Mutating an antibody against a Bifidobacterium helix-turn-helix protein

The target is a helix-turn-helix domain-containing protein from Bifidobacterium.

Target sequence: MDSMKYSATVAKRVDKALSSAKFSVSEASEKSGIPRVTLTRRLRYPASSPFTVRELHQIAEAIGCDVSEFFIRDKKS

Starting antibody Fv, numbered sequentially along each chain: VH: QVQLKESGPGLVAPSQSLSITCTVSGFSLTRYNISWIRQPPGKGLEWLGVIYLKSGGDYNSAFLSRLSISKDNSKSQVFLKMNSLQTDDTAIYYCVRLEGPGYDVWGAGTTVTVSS VL: DVLMTQTPLSLPVSLGDQASISCRSSQSLDKDDLHNHLEWYLQKPGQSPQLLIYKISNRASGVPDRFSGSGSGTDFTLKINRVEAEDLGLYYCFQANSRPWTFGGGTKLEIK

A model of the two together, with the target as the first chain:
Amino acid sequence: MDSMKYSATVAKRVDKALSSAKFSVSEASEKSGIPRVTLTRRLRYPASSPFTVRELHQIAEAIGCDVSEFFIRDKKS
Amino acid sequence: QVQLKESGPGLVAPSQSLSITCTVSGFSLTRYNISWIRQPPGKGLEWLGVIYLKSGGDYNSAFLSRLSISKDNSKSQVFLKMNSLQTDDTAIYYCVRLEGPGYDVWGAGTTVTVSS
Amino acid sequence: DVLMTQTPLSLPVSLGDQASISCRSSQSLDKDDLHNHLEWYLQKPGQSPQLLIYKISNRASGVPDRFSGSGSGTDFTLKINRVEAEDLGLYYCFQANSRPWTFGGGTKLEIK
């Protein structure tokens, strides 16, 4: 999996986690400390504007979930 | 089978405290947020709050300082505590599973009556 | 707080009729780019509520296609195409866009 596709998958997982916990982008921005415009770009254009590890941790704390839910786990074969 | 079951005191005197336990089965509290919602007689549904997967939650500000929601993931239990009950706290109390679409599975509810 | 106002309070119908229930919010619920959590619940007599519609117009699992939701901004509608006896009960709209999350006052769907 290339890095752009990986970033897009992470963003889809963040979006699903926000929806599942019923957070708007505005609420997630306020609780996480990530600017709303930045959060919107991460969600809409993740290939060119990927989430940073720090941002993922901020979101997980804001919505009360484990940051590991955002990462894709590959088993070594 | 996914199930939530509320267990509460039934009848409570005014000014006393309410404790309700929600026991869940068929799913893990580490995977689903849980809310408490109540329904007073002759009135509609009222959202009380939500407890999140790992930690934390959000509460209806109208119940400021007298409501707490907690859980024990290992016992599959969610707890509602409410102090300083008044007669208008008489209601059916539901614990409800929050999924992405919405509140998909509801407990049967437990009736709490606040009277002398 | 977002106030959710439902009309009518009572909706008498004959079986097979089309029913329409309105829900109005005191603030716009237009989505914040991605999500609008306007939902509809049915409470059948003697039962707990059950989810019917989520995100304005999506039917929950197992909900018949005679149920449809629509709307935007402050105005939302639930329609039931051909009312069946199992559809009778108390309908609630619900917003989960702004805390505290709030229910509408309810609409009782009942037989004429």

All structures and binding outcomes here come from computation, not measurement.

Judged against the starting design, our first baseline, heavy G100A confers essentially no change in predicted binding. This CDR-H3 position hydrogen-bonds to target Lys22 through its backbone, so alanine keeps the bond while resting its methyl group against target Ser19. There seems to be room for a small side chain, but the mutation is not kept.

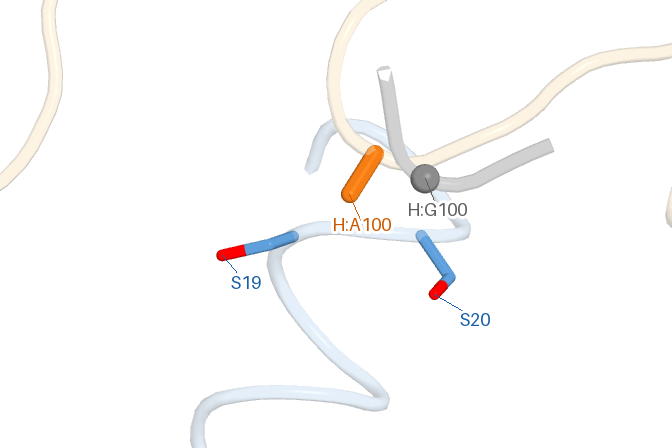
Heavy G100A is shown beside target Ser19 and Ser20, with the old side chain in gray, the new one in orange and the target in blue. Here and below, any dashes link polar atoms that lie close in one sampled model; only those that persist from model to model count as bonds in the text.

Under heavy S55L/G100H, predicted affinity goes down. In CDR-H2, Leu55 lies against target Glu61 and Gly64, where serine only grazed Gly64. Heavy His100 bonds to target Ser19 and Ser20 but gives up the backbone bond to target Lys22, and light His37 loses its bond to that lysine too. The new contacts may not repay a looser hold on Lys22, although the two mutations cannot be separated. The baseline stays.

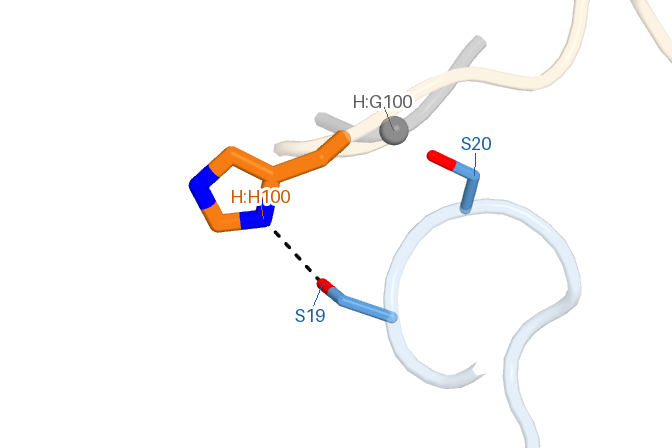
Heavy G100H is shown with target Ser19 and Ser20.

The heavy L53T/light D33E variant is predicted to bind more tightly than the baseline. In CDR-H2, a leucine at the fringe of the interface becomes a threonine that hydrogen-bonds to the backbone of target Gly64. In CDR-L1, Asp33 had a salt bridge to target Arg44, whereas Glu33 only brushes target Val25, Arg36 and Arg44. A small polar residue plausibly suits the exposed target backbone, but either mutation could supply the gain. Both enter the baseline.

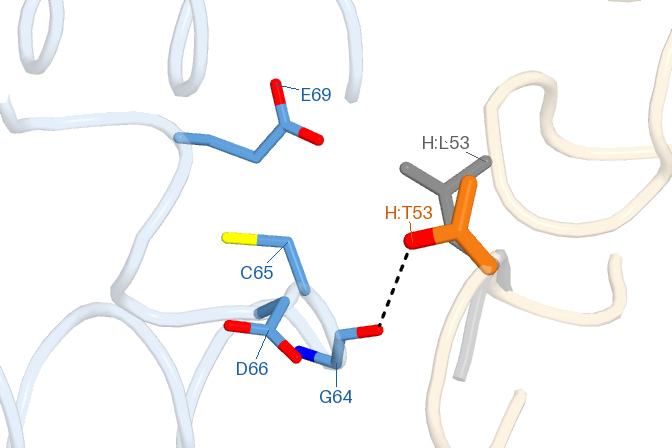
Heavy L53T is shown with target Gly64, Cys65, Asp66 and Glu69.

With light L34F/E39R in place, the binder is expected to underperform the baseline by a wide margin. In CDR-L1, Phe34 exchanges leucine's contact with target Val25 for Leu43 and Arg44. Light Glu39 formed a salt bridge with target Lys22, and arginine instead puts a positive charge beside it. Heavy Pro101 and light His37 also lose their bonds to that lysine. Repulsion is a likely contributor, though the phenylalanine may share the blame, and neither mutation is kept.

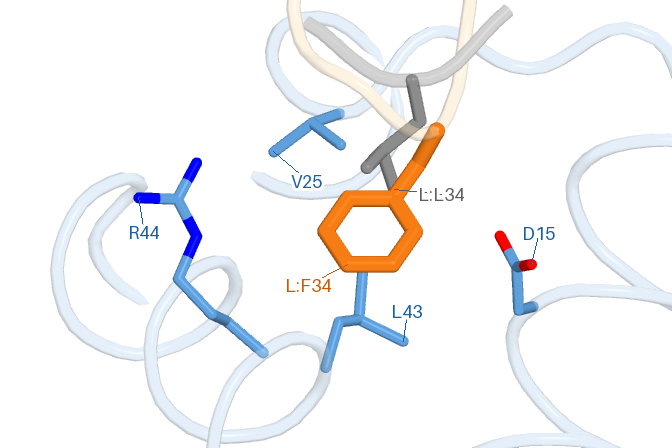
Light L34F is shown with target Asp15, Val25, Leu43 and Arg44.

If heavy K54Y/light D32Y is introduced, the computed verdict for binding is severe impairment. Heavy Tyr54 keeps the backbone bond to target Gly64 but cannot reproduce lysine's salt bridge to target Asp66. Light Tyr32 leaves aspartate's contacts with target Ser24 and the Val25 backbone, engaging target Arg36 instead. Two charged residues have become bulky aromatics, and the contacts do not tell us which costs more. The baseline is unchanged.

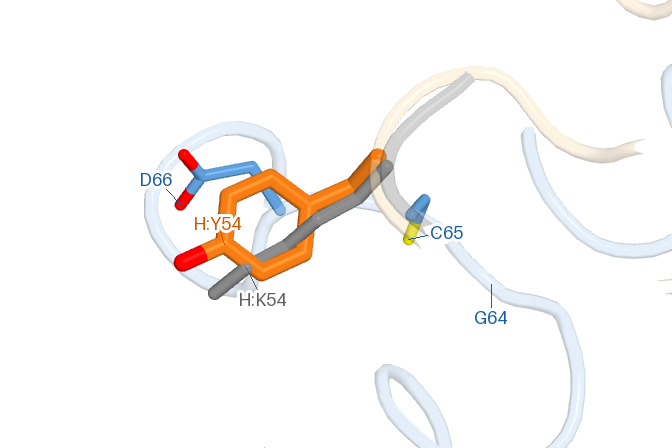
Heavy K54Y is shown with target Gly64, Cys65 and Asp66.

Judged against the baseline, heavy L98A/light K31N confers greatly diminished binding in the prediction. Heavy Leu98 in CDR-H3 lies against target Lys22, and alanine loses this contact. The loop's backbone now bonds to target Ser20, while heavy Gly100, heavy Pro101 and light His37 all lose their bonds to Lys22. Leucine may therefore help seat the loop around the lysine. Light position 31 has no lasting target contact in either form, though an indirect effect is possible. Both mutations are dropped.

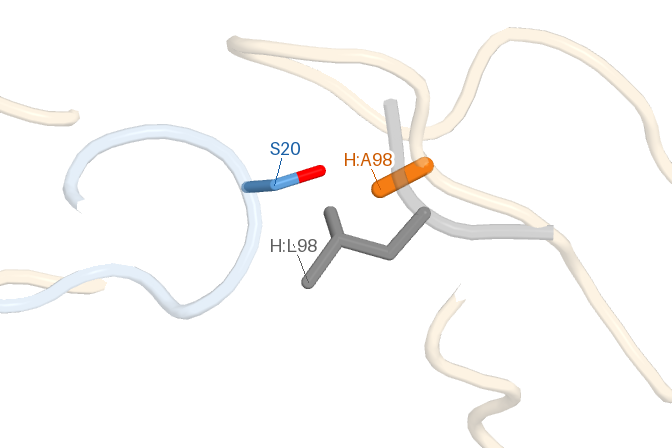
Heavy L98A is shown with target Ser20, with the old binder superimposed on the new pose.

Under heavy G102A/light R99D, predicted affinity falls steeply. The variant cannot be placed reliably on the target, so we can reason only from the old contacts. Light Arg99 in CDR-L3 bonds to the backbone of target Ala21 and Lys22, leans on Phe23 and forms a salt bridge with Glu27. Aspartate cannot donate those bonds and would face a like charge. Heavy Gly102 only skims target Lys22, but replacing it might strain CDR-H3. The baseline stands.

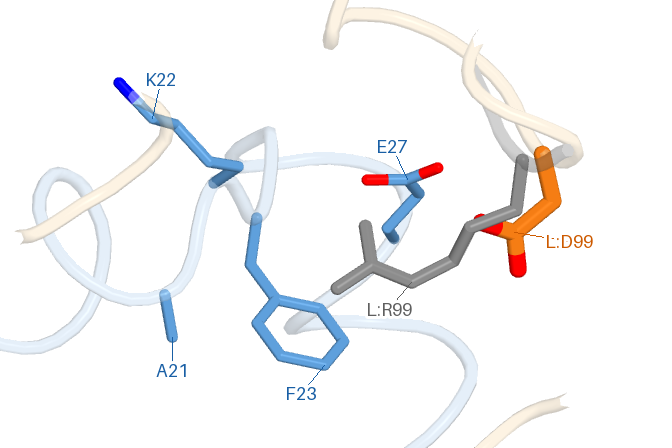
Light R99D is shown with target Ala21, Lys22, Phe23 and Glu27, with the variant superimposed on the earlier design's pose.

The heavy G100A/light H37Y variant is expected to bind more tightly than the baseline. Heavy Ala100 again touches target Ser19. In CDR-L1, Tyr37 keeps histidine's contacts with target Ser19 and Lys22, reaches Phe23, and hydrogen-bonds to the Phe23 backbone in place of Lys22. Heavy Asn33, Tyr52 and Leu98 also gain contacts around target Ser20 and Ala21. Since G100A alone was neutral in the starting design, the longer tyrosine probably contributes, perhaps together with the alanine. Both are carried forward.

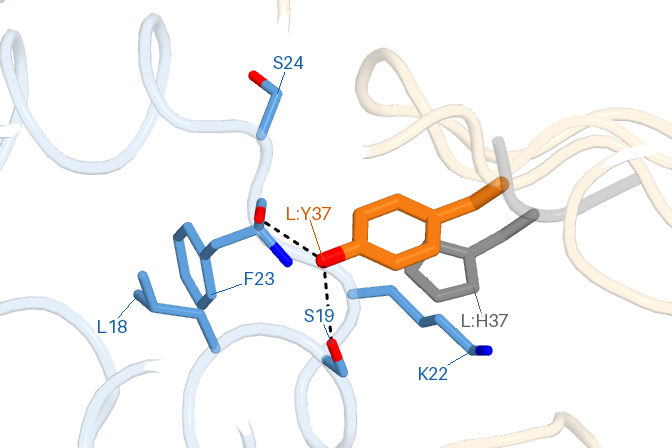
Light H37Y is shown with target Leu18, Ser19, Lys22, Phe23 and Ser24.

With heavy S55K/L98Y in place, the modelled binder underperforms the baseline. Heavy Lys55 keeps serine's backbone bond to target Gly64. Heavy Leu98 touched target Ser20, Ala21 and Lys22, but tyrosine retains only Lys22, and heavy Asn33 and Ala100 lose their hydrogen bonds to this stretch. The ring may fit less well than leucine, and a salt bridge gained between heavy Asp58 and target Lys31 does not rescue the pair. Neither mutation is kept.

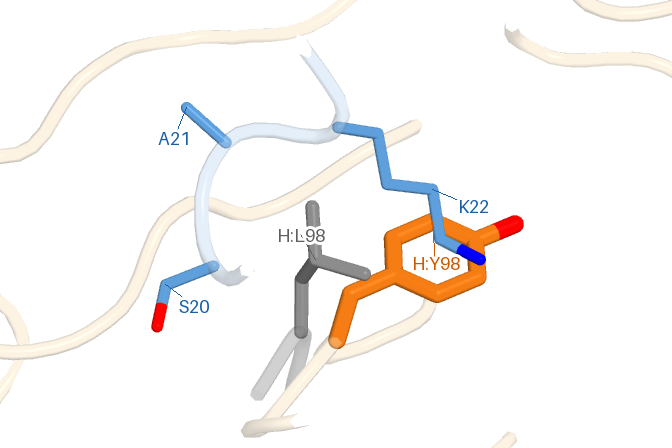
Heavy L98Y is shown with target Ser20, Ala21 and Lys22.

If light Y37G/R99Y is introduced, the predicted result is a large loss of binding. No dependable bound structure emerges, so the new contacts are unknown. In the baseline, both side chains touch target Phe23 and hydrogen-bond to the backbone between target Ala21 and Phe23. Glycine has no side chain, and tyrosine lacks arginine's charge, so the variant probably weakens two holds on one segment. We keep the baseline.

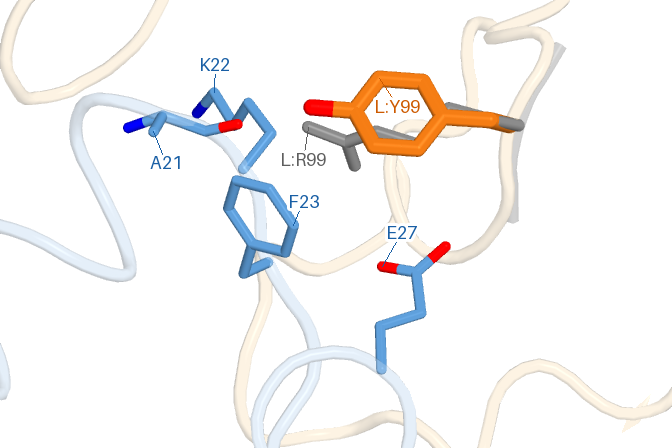
Light R99Y is shown with target Ala21, Lys22, Phe23 and Glu27, with the variant overlaid on the earlier design's pose.

Judged against the baseline, heavy A100P/light R99M confers much weaker computed binding. Light Met99 still lies against target Phe23 and Glu27 but makes neither arginine's hydrogen bonds nor its salt bridge. Heavy Pro100, with its constrained backbone, touches target Ser20 instead of Ser19 and loses the bond to Lys22. Both mutations remove polar interactions, which suggests that packing alone is a poor substitute here. Both are discarded.

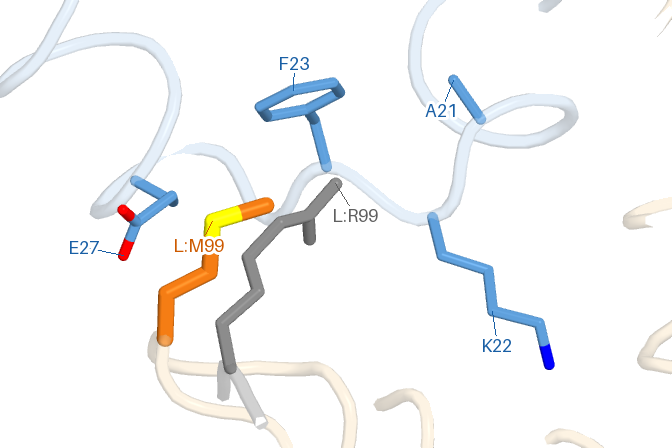
Light R99M is shown with target Ala21, Lys22, Phe23 and Glu27.

Under light N36T, predicted affinity goes up. Neither residue at this CDR-L1 position makes a persistent target contact, so direct interactions do not explain the gain. Elsewhere, light Asp32 meets target Arg36, the backbone of light Asn97 bonds to target Ser24, and heavy Asp58 pairs with target Lys31. The branched threonine may favor a loop shape that seats the antibody better. It joins the baseline.

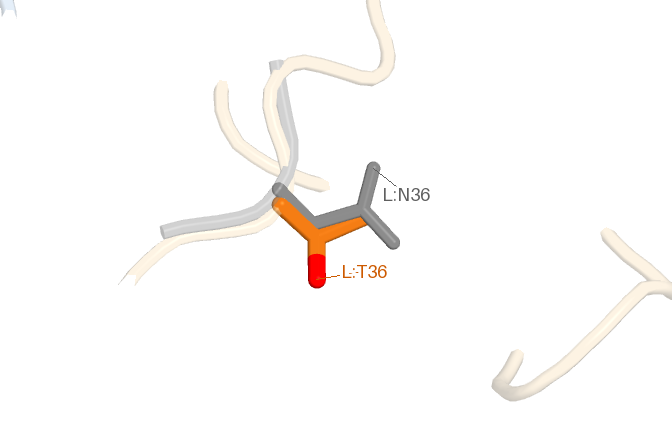
Light N36T is shown with no target residue near enough to be drawn.

The heavy K54R/light S98K variant is predicted to bind about as tightly as the baseline. Heavy Arg54 keeps the backbone bond to target Gly64 and the contacts with Cys65 and Asp66, but loses the Asp66 salt bridge. That bridge thus looks dispensable. Light position 98 only grazes target Glu27 as either residue, and light Glu33 loses some packing without evident cost. The baseline is retained.

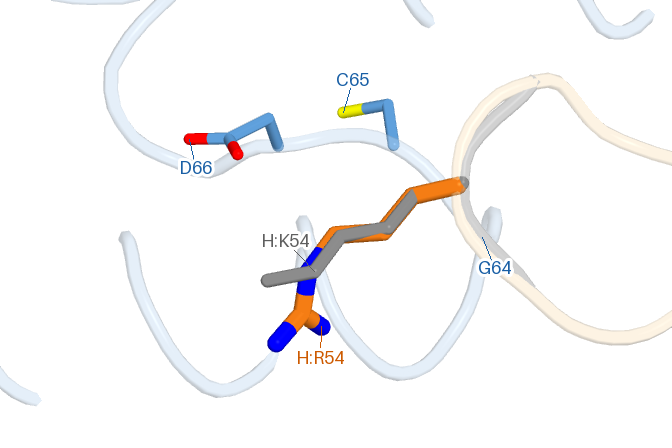
Heavy K54R is shown with target Gly64, Cys65 and Asp66.

With light R99Y in place, the binder is expected to fall far short of the baseline. Tyrosine preserves the contacts with target Phe23 and Glu27, including a backbone bond to the latter. It loses the Glu27 salt bridge and the bonds to the backbone of target Ala21 and Lys22. This single mutation isolates light position 99, and it suggests that arginine's charge and hydrogen-bond donors matter more than bulk, in line with every other replacement there. Arginine stays.

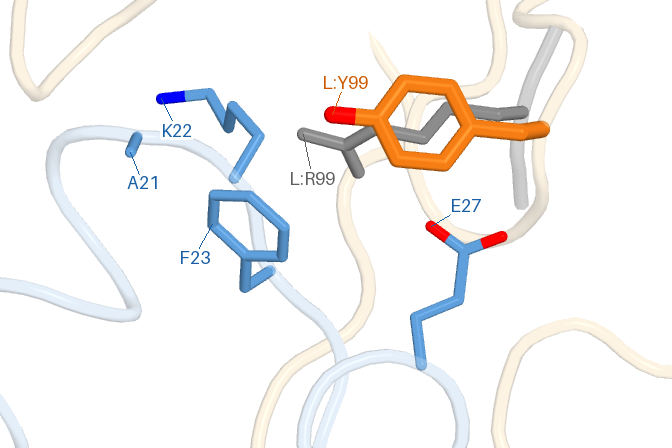
Light R99Y is shown with target Ala21, Lys22, Phe23 and Glu27.

If heavy S55T is introduced, the computed verdict for binding is no appreciable change. The bond to target Gly64 runs from backbone to backbone, and threonine keeps it. Its extra methyl group seems to be tolerated without adding anything, so the baseline keeps serine.

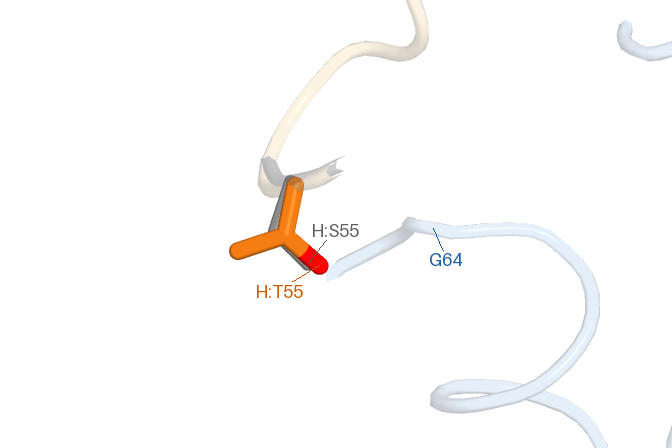
Heavy S55T is shown with target Gly64.

Judged against the baseline, heavy E99I/light S98K leaves predicted binding about the same. Heavy Glu99 in CDR-H3 only skims target Ser19, Ser20 and Lys22, isoleucine skims just Ser20, and light position 98 remains marginal to target Glu27. Some heavy-chain contacts with target Ser20 and Ala21 disappear, while the gains include a salt bridge from heavy Asp104 to target Lys22. These shifts may cancel, and neither mutation is adopted.

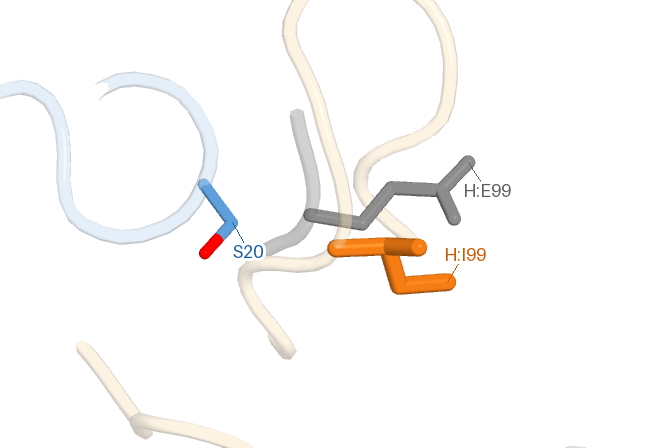
Heavy E99I is shown with target Ser20.

The best design carries heavy L53T/G100A and light D33E/N36T/H37Y. It is predicted to bind far better than the starting antibody, and its interface is modelled with confidence.

Final sequence: VH: QVQLKESGPGLVAPSQSLSITCTVSGFSLTRYNISWIRQPPGKGLEWLGVIYTKSGGDYNSAFLSRLSISKDNSKSQVFLKMNSLQTDDTAIYYCVRLEAPGYDVWGAGTTVTVSS VL: DVLMTQTPLSLPVSLGDQASISCRSSQSLDKDELHTYLEWYLQKPGQSPQLLIYKISNRASGVPDRFSGSGSGTDFTLKINRVEAEDLGLYYCFQANSRPWTFGGGTKLEIK

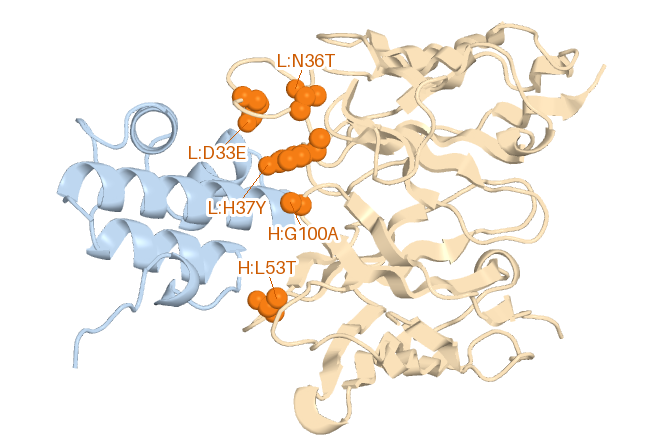
The whole final complex is shown with the target in pale blue, the binder in pale orange and the side chains that differ from the start as orange spheres.

The predictions favor a binder that surrounds the target from Ser19 to Glu27, especially Lys22 and Phe23. The clearest preference is arginine at light 99, which bonds to the target backbone and pairs with Glu27. Paired mutations give less direct support for an acid at light 39 facing target Lys22, tyrosine at light 37 reaching target Phe23, leucine at heavy 98, and a small residue such as alanine at heavy 100.

At the edges, the favored design holds target Gly64 through the backbones of heavy 54 and 55, where conservative replacements are tolerated. It has threonine at heavy 53 together with glutamate at light 33, which in the final complex engages target Ser24, Val25 and Ser26. Threonine at light 36 appears to help indirectly.

The predictions argue most firmly against replacing light Arg99. With less certainty about the individual mutations, they also disfavor a positive charge at light 39, glycine at light 37, alanine or tyrosine at heavy 98, histidine or proline at heavy 100, and tyrosines together at heavy 54 and light 32.